Student: How does an antibody grip a surface that mixes acidic side chains and lysines with nonpolar helical patches? That is the problem posed by this peptide ABC transporter substrate-binding protein from Pseudomonadota.

The target sequence is: MMKESDWKKFKRIKDEALERFCADAMADFVAAIEKEDMSNHGRYLYLFKLVQNADKRLGLLFDGHSRSKAQLQLMLIRSEGLVEDHQLAGLSAELLKATEPKNTKPQVR

The starting antibody Fv is: VH: QVQLQESGPGLVKPSETLSLTCTVSGFSLSDLGIHWVRQAPGKGLEWLGVINYQGKSKYNTPFTSRLTISVDTSKNQFSLKLSSVTAADTAVYYCARLEPIDFDHWGQGTLVTVSS VL: EIVLTQSPDFQSVTPKEKVTITCRASQSVRKFLHWYQQKPDQSPKLLIKHISELVSGIPSRFSGSGSGTDFTLTINSLEAEDAATYYCQQDLKSPVTFGQGTKLEIK

Predicted starting complex, target first:
């Protein structure tokens, strides 16, 4: 069971990670809207698909706010690069070890 | 049910214009652009350009002075013209629907040889 | 222009082994990175779109991962029919560009 101090910090991490996820998704949506090689109808359909896919991923990372989901969600948030190291400061060593990403994705820095 | 088919002469003399036609069936032309991609023998894929049903086009930078891509909606045809060809333009030429929403669709390709 | 550099150029592989092909972009292509397979004397065929979305009908042994500038195509248990040349492709920015290709052969 997650400690109360870890739980409070996780809520902040999750809120900030959601905003970063959405900002990244919005940049992809702009790129789709600006594809001049597609018709307006084509871009509409493409955008709709991109939004649907982003929403599925958003659900996996952020839907449900419970201590039982928090470890998996934090691990996924860390593996997606949606949290910075300084934001993890103050979490217990136990939680950091339990949520260490198993399959690290490449990141652009 | 979507089909793309390239056609045109297989042999073109240096300095002349290479001219190809892509005939399209099985989908609405107004929804998507048609891309032209070529592949020199034993080499990789090279994007040439794209045009949509409304005639709006983009060309790869090295080809902007020699390449014209056009559409004839009455015949469901897209055309490629490449002027002033050299041996470096010898390739298999593809027309393609590069569809980020579902399947891509490619023609079978047509070999164009530039030779005296 | 965004240059895509694949590695390796060529790989000879035993069936049932795991194969990894990488693609590095000269600048971020965000999620607009796709993978194609081309068998000898055939047109290219889309395998994976947007980094990791497996196209319908493509075997689940194929997967994609990565982000931004560094991407990986993985074949988890190679089949003989997977002998082909593989290309990454970006369409974030014009011109559309392809990687130089990675040829896989079966030992």
């Amino acid at each position: 069971m997650m400690k109360e101090s870890d739980w409070k910090k996780f809520k902040r991490i999750k809120d900030e990670a959601l905003e970063r996820f959405c900002a990244d998704a919005m940049a992809d949506f702009v790129a789709a809207i600006e594809k001049e090689d597609m018709s307006n109808h084509g871009r509409y359909l493409y955008l709709f698909k991109l939004v649907q896919n982003a929403d599925k991923r958003l659900g996996l990372l952020f839907d449900g706010h419970s201590r039982s989901k928090a470890q998996l969600q934090l691990m996924l948030i860390r593996s997606e690069g949606l949290v910075e190291d300084h934001q993890l400061a103050g979490l217990s060593a136990e939680l950091l070890k339990a949520t260490e990403p198993k399959n690290t994705k490449p990141q652009v820095r | 049910q979507v089909q793309l088919q390239e056609s045109g002469p297989g042999l073109v003399k240096p300095s002349e214009t290479l001219s190809l036609t892509c005939t399209v069936s099985g989908f609405s032309l107004s929804d998507l652009g048609i891309h032209w991609v070529r592949q020199a023998p034993g080499k990789g894929l090279e994007w040439l350009g794209v045009i949509n049903y409304q005639g709006k086009s983009k060309y790869n930078t090295p080809f902007t002075s020699r390449l014209t891509i056009s559409v004839d909606t009455s015949k469901n045809q897209f055309s490629l013209k490449l002027s002033s060809v050299t041996a470096a333009d010898t390739a298999v030429y593809y027309c393609a629907r590069l569809e980020p929403i579902d399947f891509d669709h490619w023609g079978q390709g047509t070999l164009v040889t530039v030779s005296s | 222009e965004i240059v895509l550099t694949q590695s390796p150029d060529f790989q000879s592989v035993t069936p049932k082994e795991k194969v990894t092909i990488t693609c590095r972009a000269s600048q971020s292509v965000r999620k607009f990175l796709h993978w194609y397979q081309q068998k000898p004397d055939q047109s290219p065929k889309l395998l994976i779109k947007h980094i990791s979305e497996l196209v319908s009908g493509i075997p689940s042994r194929f997967s994609g991962s990565g982000s931004g500038t560094d991407f990986t195509l993985t074949i988890n248990s190679l089949e003989a029919e997977d002998a082909a040349t593989y290309y990454c492709q970006q369409d974030l920015k014009s011109p559309v560009t392809f990687g130089q290709g990675t040829k896989l052969e079966i030992k």

Tutor: It has to reconcile charge with shape. Every structure and outcome here is computed from a predicted interface, and none is measured. Numbering runs sequentially along each chain. Antibody residues are marked heavy or light, and the rest belong to the target.

Student: Light R30 forms salt bridges with target D24 and D28, hydrogen-bonds to the D24 backbone and touches A27. What does light R30Y do?

Tutor: It ranks worse than the start. The pose shifts, and the tyrosine rests against A31 alone. A neutral ring probably cannot replace a positive charge beside those carboxylates.

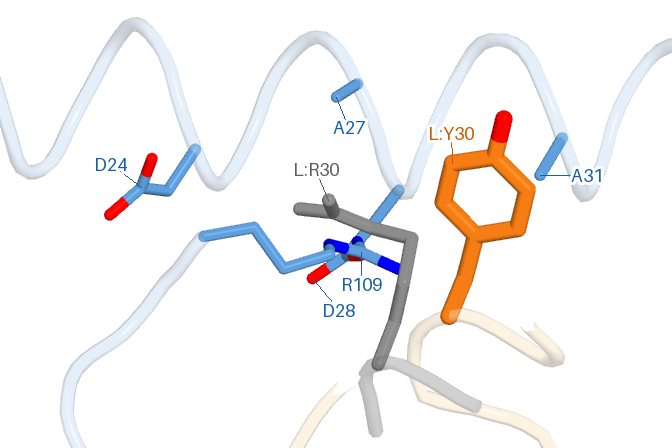
Light R30Y, with the old side chain gray, the new one orange, and target residues including D24, D28 and A31 blue. Throughout, dashed lines are the polar contacts of just the one model drawn; the text counts only contacts that most of the models share.

Student: What about heavy D31G with light F32L? The aspartate hydrogen-bonds to S39 and H41, while the phenylalanine lies against D28, A31, Y46 and L50.

Tutor: Predicted binding is far weaker. The antibody cannot be placed reliably, so there are no new contacts to read. Both side chains shrink, and either could be responsible.

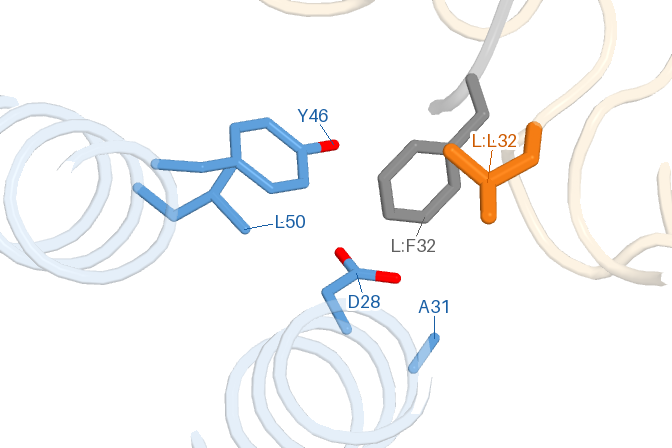
Light F32L with target D28, A31, Y46 and L50.

Student: Light S94 and V96 make no consistent contact with the target. How do light S94L and V96L fare together?

Tutor: This mutant ranks better and becomes the running best. Light L94 meets E36 and D37, and light L96 grazes D37, although heavy S30 and K56 lose their contacts. The leucines may fill space beside this target loop, but their contributions cannot be separated.

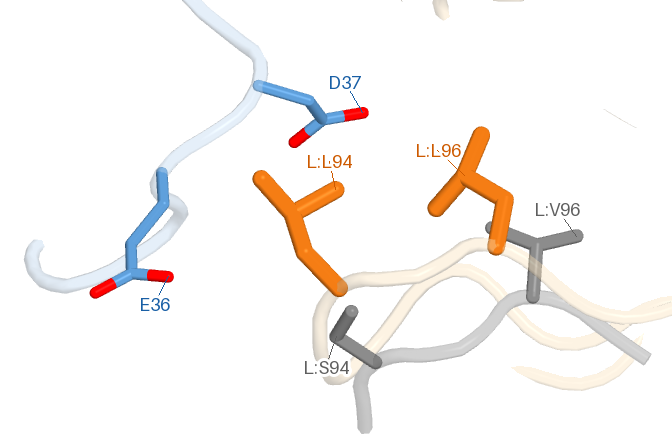
Light S94L and V96L with target E36 and D37.

Student: From there, suppose light R30Y comes with light L96N. The arginine still holds D24, A27 and D28, and the leucine just reaches D37.

Tutor: The calculation disfavors the pair. In a shifted pose, the tyrosine touches only A27, and the asparagine finds no lasting partner. Losing the salt bridges is a likely cause, since light R30Y also ranks worse alone.

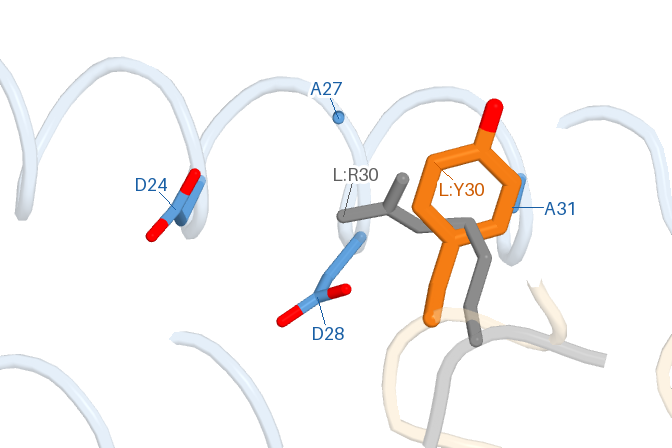
Light R30Y with target D24, A27, D28 and A31.

Student: And light F32V with light L94K? The ring contacts D28, A31 and Y46, and the leucine sits against E36 and D37.

Tutor: The predicted effect is strongly negative, and no dependable pose emerges. Valine may be too short to replace the ring, though the lysine could share the blame.

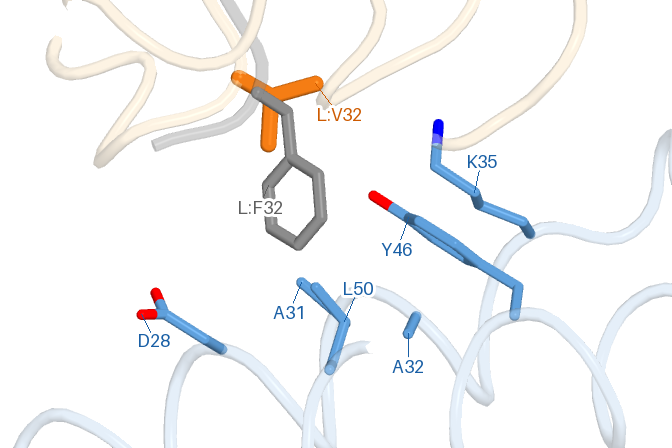
Light F32V with target D28, A31, K35 and Y46.

Student: Heavy P100 rests on Y46, and light K31 on D28. What happens with heavy P100I and light K31I?

Tutor: They are expected to help, and both join the running best. Heavy I100 only brushes Y46, while light I31 stays against D28. Light F32 trades D28 for A32, and light R30 loses its salt bridge to D24. These contacts do not explain the gain, and neither mutation can claim it alone.

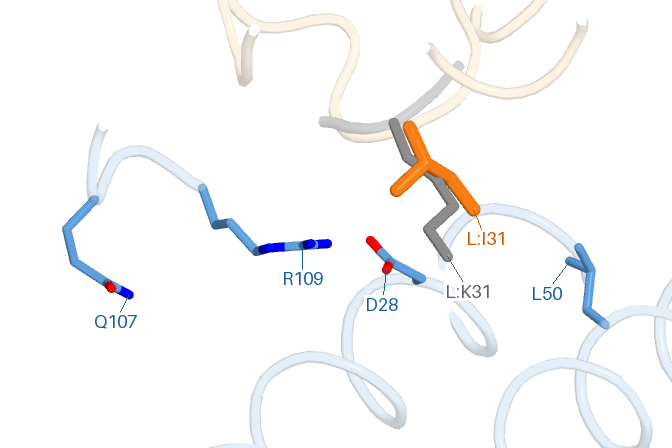
Light K31I with target D28, L50, Q107 and R109.

Student: Light F32 now touches A31, A32 and Y46. What does light F32R give?

Tutor: It ranks about the same, so phenylalanine stays. Arginine keeps the Y46 contact and hydrogen-bonds to the A31 backbone, but lies against the similarly charged K35, which loses a hydrogen bond with light D91. The gains and costs may cancel.

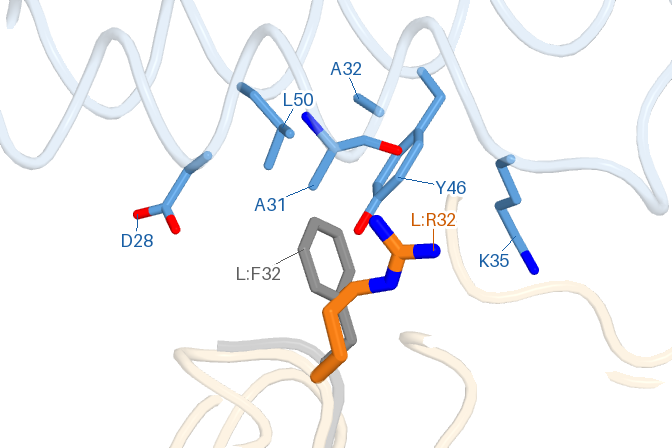
Light F32R with target A31, A32, K35 and Y46.

Student: Heavy G33 has no stable partner on the target. How about heavy G33Y?

Tutor: Predicted binding is stronger, making this the running best. The tyrosine spreads across D37, M38 and S39, heavy H35 gains a hydrogen bond to D37, and light F32 returns from A32 to D28. The ring probably covers loop surface that glycine leaves open.

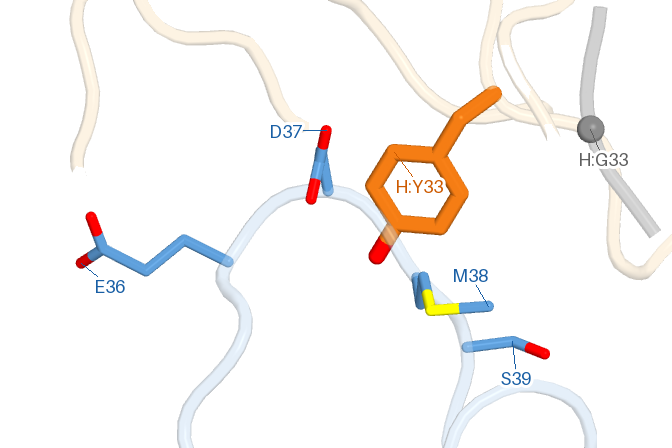
Heavy G33Y with target E36, D37, M38 and S39.

Student: Heavy E99 hardly reaches M38. What follows from heavy E99F?

Tutor: The predicted effect is neutral, and glutamate is kept. The phenylalanine settles against M38 and G42, so added contact does not necessarily improve the ranking.

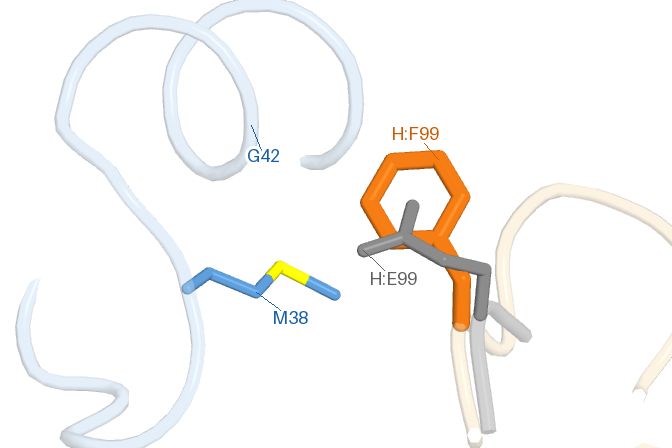
Heavy E99F with target M38 and G42.

Student: Take heavy Y33H with light L94I. The tyrosine covers D37, M38 and S39, while the leucine now only skims E36 and D37.

Tutor: This mutant ranks about level and is not adopted. Histidine touches M38 and hydrogen-bonds to the S39 backbone, and isoleucine contacts E36 and D37 more fully. That may offset the loss of heavy H35's contacts with D37 and heavy K58's salt bridge to E36.

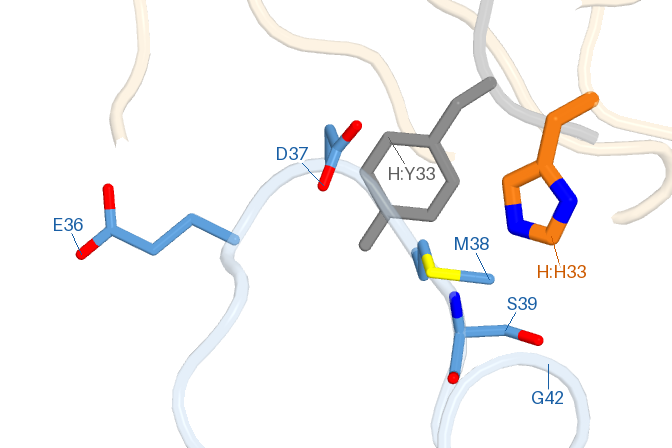
Heavy Y33H with target D37, M38 and S39.

Student: With heavy Y33 present, light F32 contacts D28, A31 and Y46. How does light F32R fare in this setting?

Tutor: Predicted binding is again essentially unchanged, and the running best stands. Arginine bonds to the A31 backbone and lies along K35 and Y46, while light D91 loses its hydrogen bond to K35. The same trade seems to apply.

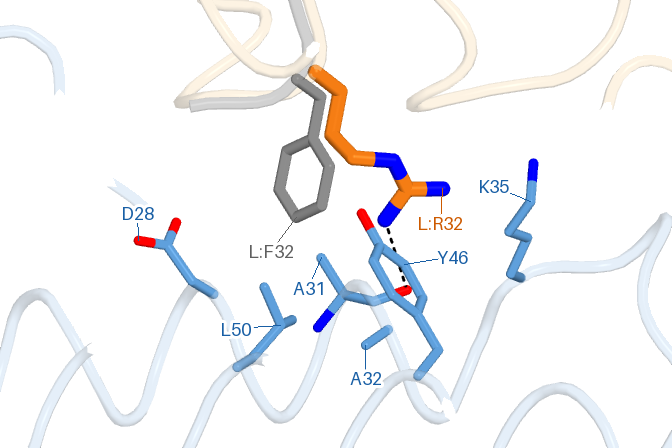
Light F32R with target D28, A31, K35 and Y46.

Student: Heavy I101 sits against L45, Y46 and K49, and light L92 grazes A31. What of heavy I101Y plus light L92F?

Tutor: The calculation has no clear preference, so neither is kept. The tyrosine retains L45 and Y46 and exchanges K49 for M38 and G42, while the phenylalanine leans on A31. Heavy H35 loses its hydrogen bond to D37, perhaps cancelling the extra packing.

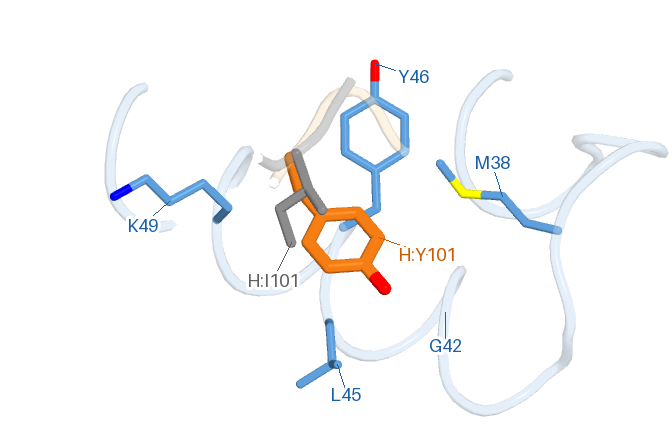
Heavy I101Y with target M38, G42, L45, Y46 and K49.

Student: Consider heavy V50Y with light F32L. The valine touches D37, and the phenylalanine spans D28, A31 and Y46.

Tutor: Together they are expected to hurt. The pose moves, and the tyrosine contacts E36 and D37, bonding to the E36 backbone, while heavy H35 and K58 lose their polar links to that loop. The leucine keeps only Y46. Crowding at one position or lost coverage at the other could explain it.

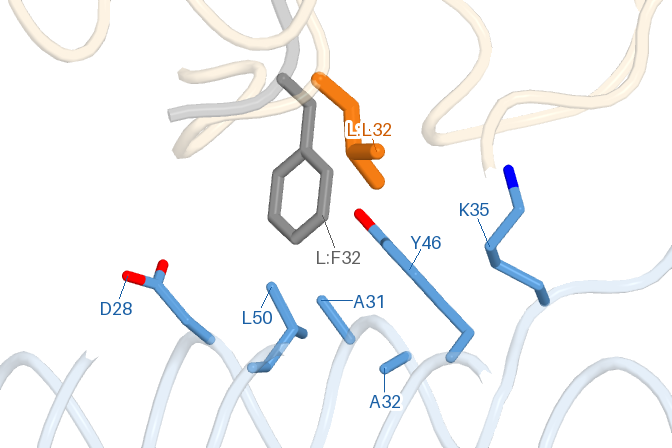
Light F32L with target D28, A31, K35 and Y46.

Student: What if heavy V50T accompanies light I31Y? The valine rests on D37 and the isoleucine on D28.

Tutor: That mutant ranks worse than the running best. Threonine scarcely reaches D37, tyrosine contacts L50 instead of D28, and heavy H35 loses its hydrogen bond to D37. A looser fit around these aspartates is plausible, though neither mutation is isolated.

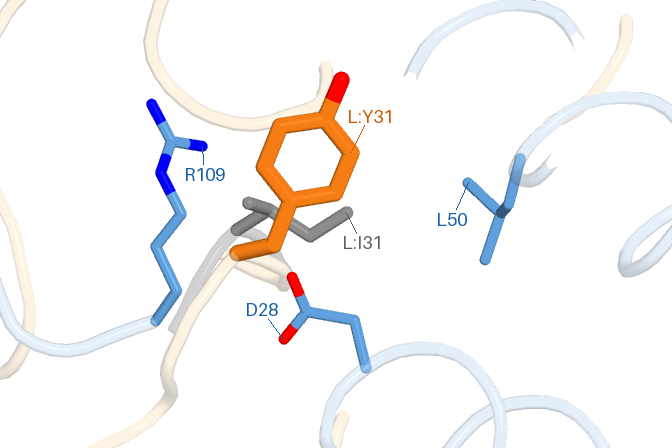
Light I31Y with target D28, L50 and R109.

Student: Light R30 currently bonds to the D24 backbone, touches A27 and forms a salt bridge with D28. What does light R30N do?

Tutor: The predicted effect is negative, so arginine remains. The antibody shifts, and the asparagine hydrogen-bonds to N53 instead. Heavy E99 gains bonds to S39, but heavy D31 loses H41 and light I31 loses D28. As with tyrosine, this suggests that the arginine helps set the pose.

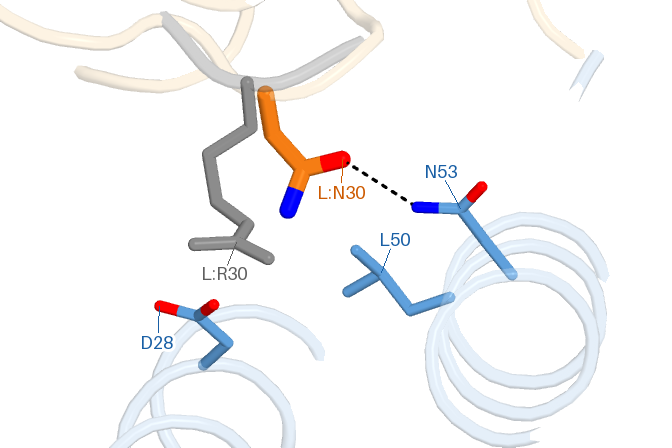
Light R30N, with the old binder laid onto the new pose, and target D28, L50 and N53.

Student: Which design is best overall?

Tutor: The one carrying heavy G33Y and P100I with light K31I, S94L and V96L. It ranks far better than the start, and its interface is predicted with confidence.

Its sequence is: VH: QVQLQESGPGLVKPSETLSLTCTVSGFSLSDLYIHWVRQAPGKGLEWLGVINYQGKSKYNTPFTSRLTISVDTSKNQFSLKLSSVTAADTAVYYCARLEIIDFDHWGQGTLVTVSS VL: EIVLTQSPDFQSVTPKEKVTITCRASQSVRIFLHWYQQKPDQSPKLLIKHISELVSGIPSRFSGSGSGTDFTLTINSLEAEDAATYYCQQDLKLPLTFGQGTKLEIK

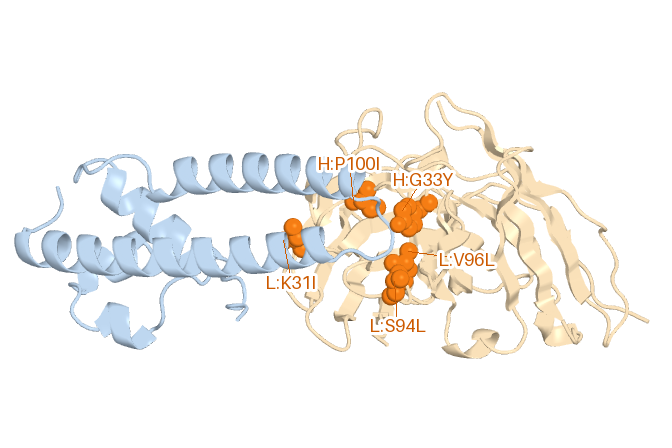
The whole final complex, with the target pale blue, the binder pale orange, and side chains that differ from the start as orange spheres.

Student: So what does this target want from a binder?

Tutor: Along the helices, the predictions favor arginine at light 30, facing D24 and D28, and a large side chain at light 32 that reaches both A31 and Y46, whether phenylalanine or arginine. Nonpolar heavy I101 covers L45, Y46 and K49. Around these, light H50 hydrogen-bonds to Y46, light E53 to N53, and light D91 pairs with K35.

At the target loop from E36 to S39, they favor a ring over glycine at heavy 33. Heavy V50 and H35 meet D37, heavy K58 pairs with E36, and heavy D31 bonds to S39 and nearby H41. Leucines at light 94 and 96 are favored as a pair, as are isoleucines at heavy 100 and light 31, so nonpolar side chains can suit even an acidic surface.

The predictions argue against tyrosine or asparagine at light 30. Mutants that shrink light F32 or replace heavy V50 also rank worse, although each carries another mutation. Extra aromatic bulk at heavy 99, or at heavy 101 together with light 92, brings no predicted gain.